# Mutating a minibinder against a DUF192 protein

The target is a DUF192 domain-containing protein from Candidatus Woesearchaeota archaeon.

Target sequence: MAGKETKFLKDWAVRYIKNKDIITKKITSLKENESDFTVVKETEHKYFIIPFLKDIKEVTEFKKYEHGKTLICFHTNDNFNFLIENWNDFVGLGRHFVIYFVNPFSKLDRVLNICPYTHQLISDEESLKLGLKTMSETVEFTTEEEIKKIVSS

Starting binder sequence: NKKLRKIKKLLKEILKNPKLQRILIRKFPRKYRLVAKRTKKFSSSSSSSSSSSSSSSSSEKKIIIVRFVYLIIWQFVNVLQENGDLDDN

Co-folded model of the target and the binder:
């Protein structure tokens, strides 16, 4: 059974994805499970919900999924550092992998979108670090404590 | 990937061309100001900066522009990725 944070983030993400499709109306099907959901447009795209990233093995398992895939987590410093610390593993997930860092209550942008494979290809070593730092600052960071407080209320 | 190589080349060309930089700043002034504000945190992380304030100002502006261009290009790539516009050719 998925925890409260996972359900909250999944429900938020489903609304976010549906809202982006209001004008184009390309989604033909959306199927929800406890900790993921799948959207079909021209092709299939699966969204995996892991609110707090702790184990790289959870992420590397996404290699088995052959279609477009997005990992969704909260925009915490720990989650962002997890991406940085495991950068090569994330790049290895390929060009159809994206990670969303979400803060639903950010006064700035609410979703940070990183394409590890793609962003590495357009960057050199110095610009990669600088680009990642710059992108991270477009969404306000939150904390696991703040999220748990909100979800409990 | 042919489109990604073109984007990398475009990034490098914008970084060399002040006219293109000014056009981007004019189109995305809020994002430029955000980067400028956040870059002050980078500059102030060291301590005393008395002698470096004018030199710091010139170096700071260069860093702001570089970060801003990266932000714009990375967000542009995100839009292309999201729309399925990055081809495999």
């Amino acid at each position: 059974m998925a925890g409260k944070e996972t359900k909250f983030l999944k429900d938020w993400a489903v609304r976010y994805i549906k809202n982006k499709d209001i004008i184009t109306k390309k989604i033909t099907s959306l199927k929800e499970n406890e900790s993921d959901f799948t959207v079909v447009k021209e092709t299939e795209h699966k969204y995996f919900i892991i609110p707090f990233l702790k184990d790289i093995k959870e992420v590397t398992e996404f290699k088995k999924y052959e279609h477009g895939k997005t990992l969704i987590c909260f925009h915490t410093n720990d989650n962002f550092n997890f991406l940085i610390e495991n950068w090569n593993d994330f790049v290895g997930l390929g060009r159809h992998f994206v990670i969303y860092f979400v803060n639903p209550f950010s006064k700035l942008d609410r979703v940070l979108n990183i394409c590890p494979y793609t962003h590495q290809l357009i960057s050199d070593e110095e610009s990669l670090k600088l680009g990642l730092k710059t992108m991270s600052e477009t969404v306000e960071f939150t904390t696991e404590e703040e999220i748990k407080k909100i979800v409990s209320s | 990937n042919k489109k990604l190589r073109k984007i990398k080349k475009l990034l490098k060309e914008i970084l060399k061309n002040p006219k293109l930089q000014r056009i981007l700043i004019r189109k995305f002034p809020r994002k430029y100001r955000l980067v400028a504000k956040r870059t002050k945190k980078f500059s102030s992380s060291s301590s005393s900066s008395s002698s470096s304030s004018s030199s710091s100002s010139s170096s700071e502006k260069k860093i702001i522009i570089v970060r801003f261009v990266y932000l714009i290009i990375w967000q542009f790539v995100n839009v292309l990725q999201e729309n399925g516009d990055l081809d495999d050719n």

Every structure and binding effect described here is computed rather than measured.

## L4N

What does L4N do in the binder's first helix? It is predicted to be strongly deleterious compared with the reference, the best design so far, which here is the starting binder. Leu4 packs against the target's Thr118, Leu121 and Ile122, whereas Asn4 only grazes them. A shorter, polar side chain probably covers this largely hydrophobic patch poorly.

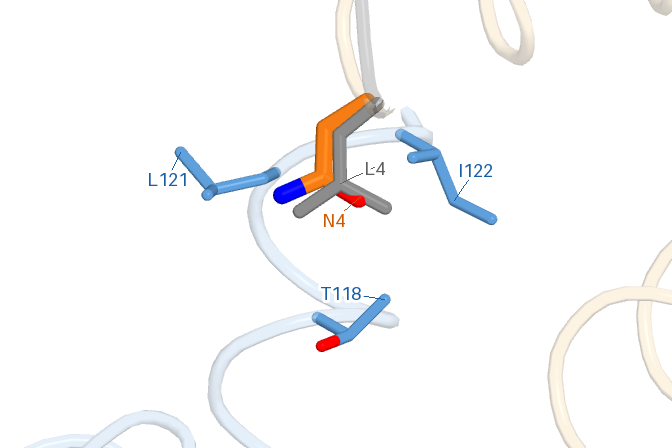
L4N beside target Thr118, Leu121 and Ile122, with the old side chain gray, the new one orange and target residues blue. Dashes in these pictures mark polar contacts in a single prediction; a bond that most other predictions lack is treated as absent in the text.

## F42H

How does F42H fare in helix 3? The prediction is strongly deleterious. Like Phe42, His42 rests against target Lys133, and it adds a hydrogen bond to it. Elsewhere the binder gains polar contacts with target Asp109, while its Leu4, Gln75 and Val77 each lose a packing partner. These shifts leave the size of the penalty unexplained.

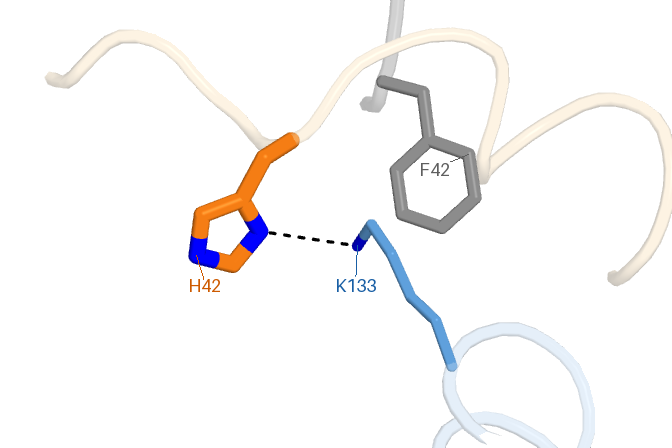
F42H beside target Lys133, with the old binder laid onto the new pose.

## W74Q

Can helix 4 accommodate W74Q? This mutation, too, is predicted to be strongly deleterious. Trp74 lies against the target's His119, Leu128, Gly131, Leu132 and Met135. Gln74 hydrogen-bonds to His119 and still meets Met135, but loses both leucines and the glycine. One polar bond is apparently a poor exchange for a broad aromatic surface.

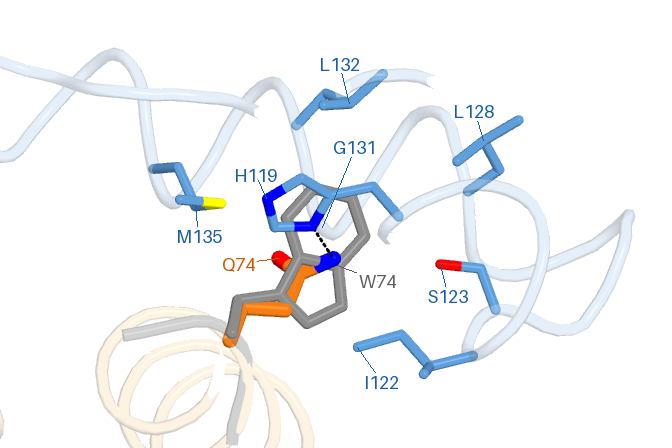
W74Q among target residues including His119, Leu128, Leu132 and Met135.

## K8Q/I73V

What happens when K8Q in helix 1 joins I73V in helix 4? The pair is predicted to be deleterious. Lys8 packs on target Ile122, which Gln8 only brushes, and Val73 loses the faint contact Ile73 makes with the same residue. Thinner coverage of Ile122 may be the cost, though the two mutations cannot be separated.

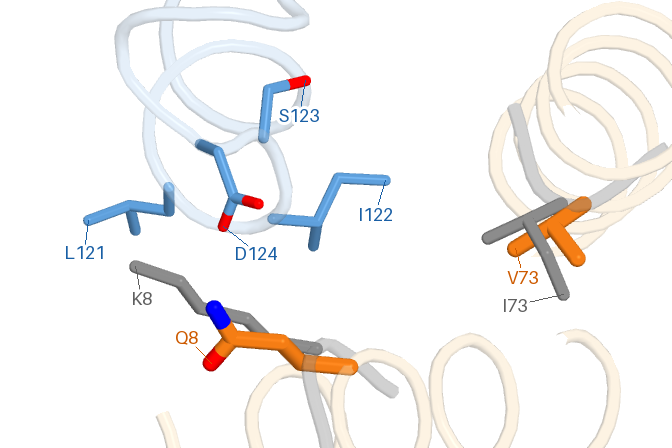
K8Q/I73V near target Leu121, Ile122, Ser123 and Asp124.

## V66A/Q75M

And V66A/Q75M, both in helix 4? A deleterious effect is predicted. Val66 lightly touches target Leu130 and Gln75 lies against target Met135, but neither replacement holds a steady contact. Methionine might seem a natural partner for another methionine, yet matching chemistry helps little unless the side chains meet. Either mutation could be responsible.

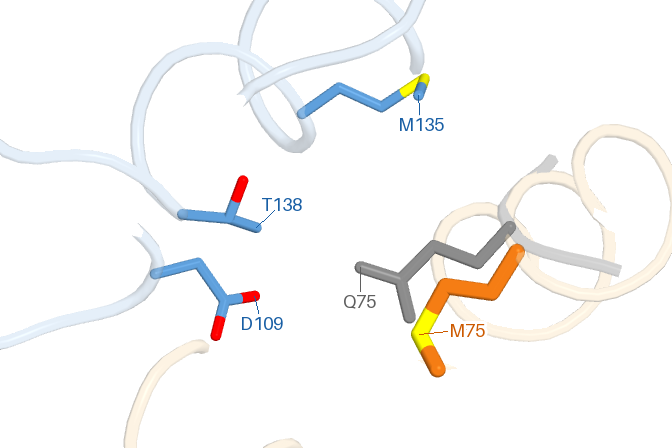
Q75M with target Asp109, Met135 and Thr138.

## V77D

Is there room for V77D in helix 4? It is predicted to be strongly deleterious, and the complex cannot be modelled with confidence. In the reference, Val77 nestles against the target's Thr118, His119 and Ile122. A short side chain could force its negative charge against this patch, away from water, but without a reliable structure that remains conjecture.

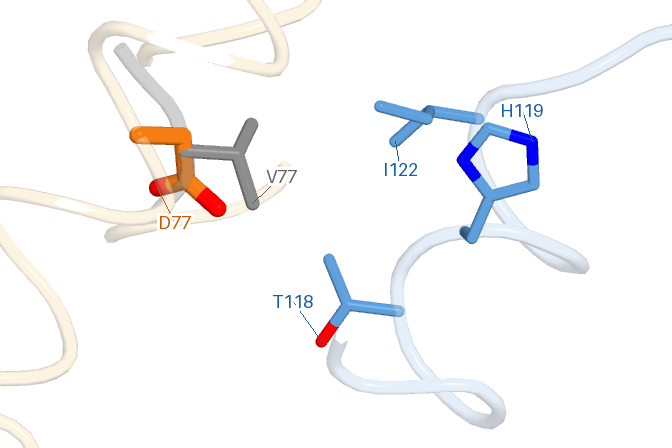
V77D with target Thr118, His119 and Ile122.

## K8I

What about K8I, a hydrophobic substitution in helix 1? The computed effect is strongly deleterious. Ile8 packs on target Ile122 just as Lys8 does, so that contact offers no explanation. Lysine's flexible chain and charged tip may suit the site better than a branched hydrocarbon.

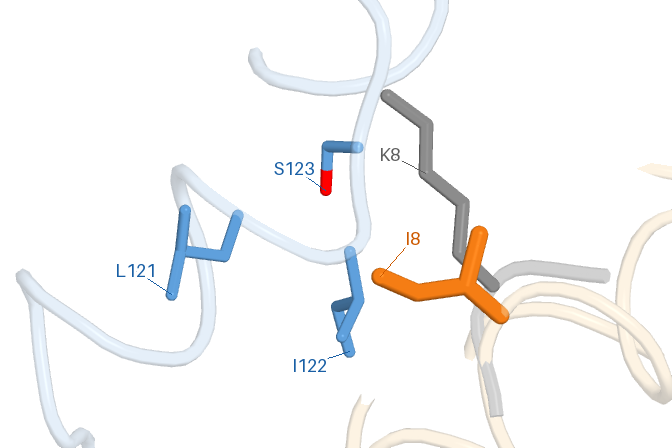
K8I beside target Leu121, Ile122 and Ser123.

## Q75W/N78Q

How does helix 4 respond to the larger side chains of Q75W/N78Q? Together they are predicted to be strongly deleterious. Asn78 hydrogen-bonds to the target's His119 and Asn113 backbone; Gln78 still touches Asn113 but makes neither bond. Trp75 finds no steady partner, and binder Trp74 loses target Leu128, Gly131 and Leu132. Added bulk may disturb the helix's seating, though neither mutation is tested alone.

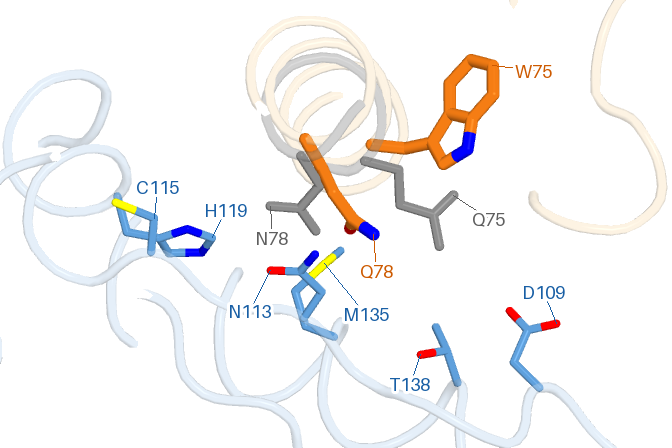
Q75W/N78Q near target residues including Asn113, His119 and Met135.

## I14L/W74F

What follows from I14L in helix 1 together with W74F in helix 4? This mutant is predicted to be beneficial and becomes the reference, carrying both mutations forward. Position 14 has no steady target contact before or after. Phe74 keeps the target's His119 and Met135, trading Leu128, Gly131 and Leu132 for Thr118 and Ile122. Binder Leu11 and Ile63 also reach target Ile122 and Leu130, respectively. The smaller ring may settle more easily while staying hydrophobic, unlike glutamine, but Leu14 could contribute indirectly.

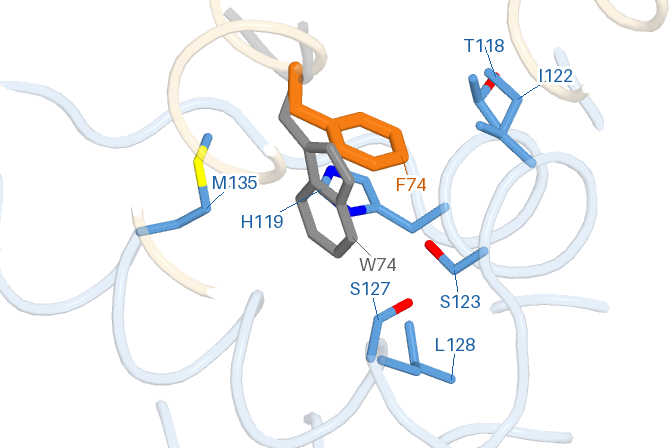
W74F among target residues including Thr118, His119, Ile122 and Met135.

## N1Q/Q81G

Does the new reference tolerate N1Q at its amino terminus with Q81G in helix 4? The combination is predicted to be strongly deleterious. Gln1 loses Asn1's faint contact with target Arg95, and Gly81 has no side chain to replace Gln81 against target Cys115. Glycine also tends to destabilize helices, making it the likelier, though unproven, cause.

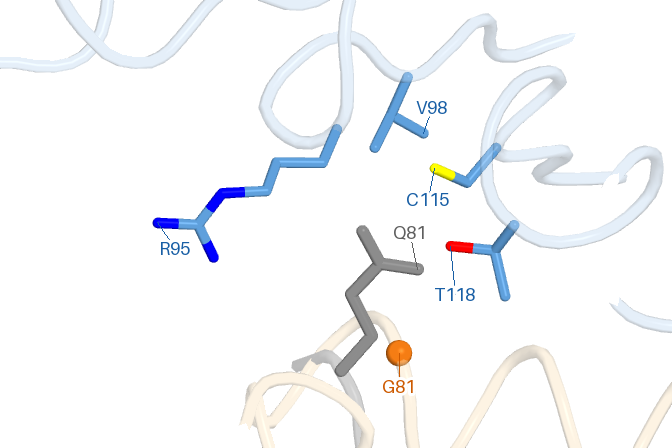
Q81G with target Arg95, Val98, Cys115 and Thr118.

## L4I/V77Y

What does L4I/V77Y do to helices 1 and 4? Its predicted effect is deleterious. Leu4 covers target Leu121 and Ile122, but Ile4 retains only Leu121. Tyr77 packs on Ile122, which Val77 only skims in this reference. Leucine's shape may matter at position 4, or tyrosine may be too bulky at 77.

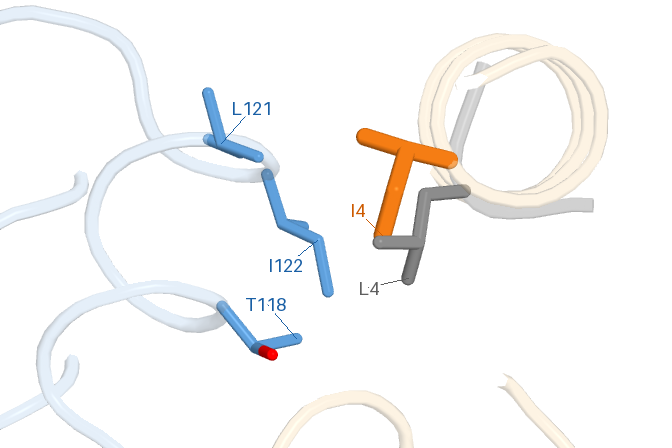
L4I beside target Thr118, Leu121 and Ile122.

## L4A/E82I

Where does L4A in helix 1 lead when paired with E82I in helix 4? The mutant is predicted to be strongly deleterious. Ala4 keeps target Leu121 but loses Ile122. Glu82 forms a salt bridge with target Lys20 and a hydrogen bond with target Asn113, and isoleucine's side chain can make neither. Both the hydrophobic and the polar losses plausibly contribute.

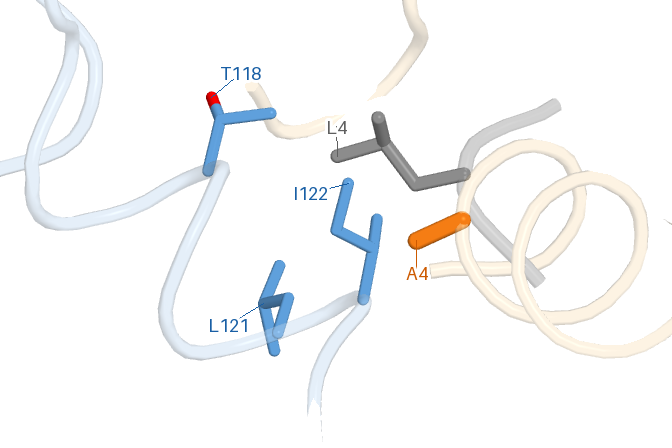
L4A beside target Thr118, Leu121 and Ile122.

## V35A/I63V

Can helices 3 and 4 be trimmed with V35A/I63V? The prediction comes out deleterious. Ala35 gives up Val35's light touch on target Thr134, while Val63 preserves Ile63's packing on target Leu130. Such small changes do not clearly account for the result; poorer packing within the binder is one possibility.

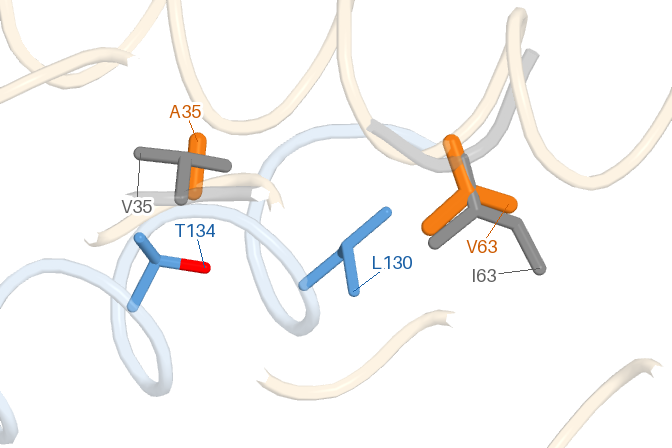
V35A/I63V near target Leu130 and Thr134.

## Y70L

What is the effect of removing a ring from helix 4 with Y70L? It is predicted to be beneficial, so Leu70 joins Leu14 and Phe74 in the reference. Tyr70 hydrogen-bonds to the target's His119 and Ser123 and packs on His119, Ser127, Leu128, Gly131 and Met135. Leu70 forms neither bond and sits against Ser127, Leu130 and Gly131.

Why might that be preferable? In the new model, binder Phe74 reaches target Ser123 and Leu128, and binder Leu71 gains target Met135 and Thr138. A compact leucine may leave its neighbors room to fit.

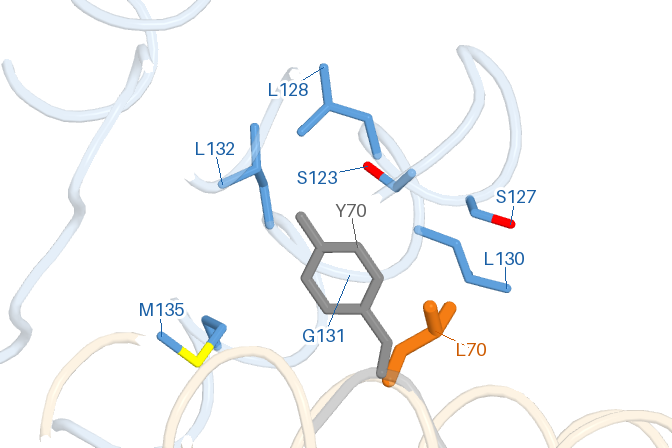
Y70L among target residues including Ser127, Leu128, Leu130 and Gly131.

## V77K

How does a positive charge fare in helix 4 with V77K? It is predicted to be neutral and is not carried forward. Lys77 keeps Val77's packing on target Thr118 and Ile122, loses His119 and hydrogen-bonds to Thr118, while binder Phe74 sheds some contacts. Unlike aspartate, lysine can presumably pack with its long hydrocarbon stem and hold its charge farther out.

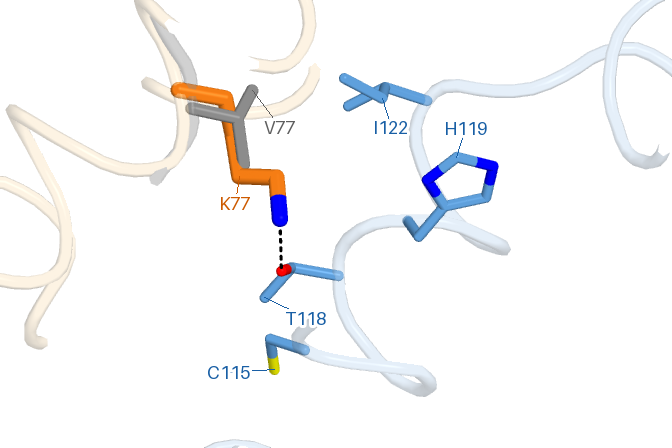
V77K with target Cys115, Thr118, His119 and Ile122.

## N1H

Does N1H at the amino terminus matter? The predicted effect is neutral, and the reference keeps Asn1. His1 exchanges a glancing contact with target Arg95 for a hydrogen bond to target Tyr117. On a presumably mobile chain end, such a bond may be worth little.

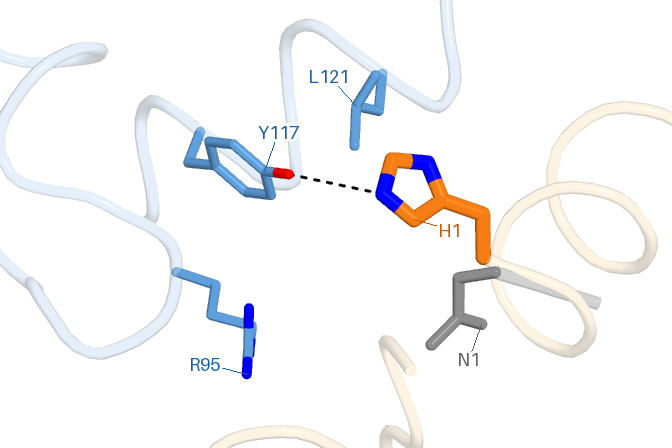
N1H near target Arg95, Tyr117 and Leu121.

## What the target wants from a binder

The best design is I14L/Y70L/W74F. Its modelled interface is confident, and together its mutations are predicted to be strongly beneficial relative to the start.

Its sequence: NKKLRKIKKLLKELLKNPKLQRILIRKFPRKYRLVAKRTKKFSSSSSSSSSSSSSSSSSEKKIIIVRFVLLIIFQFVNVLQENGDLDDN

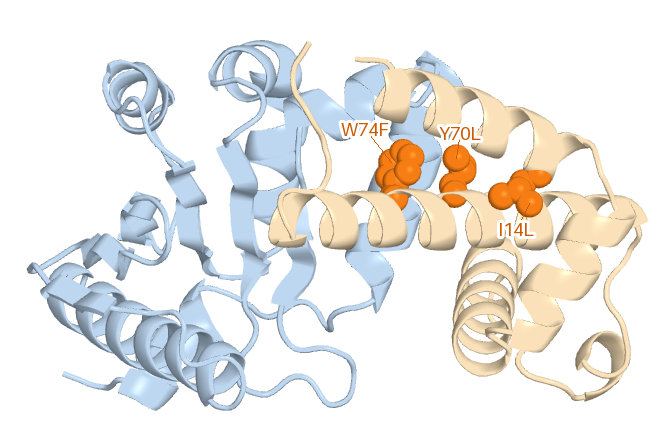
The whole final complex, with the target pale blue, the binder pale orange and side chains that differ from the start as orange spheres.

Binder helix 4 carries most of the interface. The predictions favor an aromatic side chain at 74, facing the target's His119, Ile122, Leu128, Leu132 and Met135, with phenylalanine tested only alongside Leu14. They favor leucine over tyrosine at 70, and accept valine or lysine at 77. Binder Leu71 extends the packing to target Met135 and Thr138.

Around this core, the models favor retaining the binder's polar contacts: Arg67 with target Glu137, Asn78 with Asn113 and His119, Gln81 with Arg95 and Thr118, and Glu82 with Lys20. Arg67 is never mutated, and the others change only in pairs. In helix 1, the predictions support keeping Lys8 against target Ile122, and also Leu4, although it has no steady contact in the final model.

The predictions argue against asparagine at 4, isoleucine at 8, histidine at 42, glutamine at 74 and aspartate at 77. Against this target, they appear to reward well-fitted hydrophobic side chains more than an extra hydrogen bond.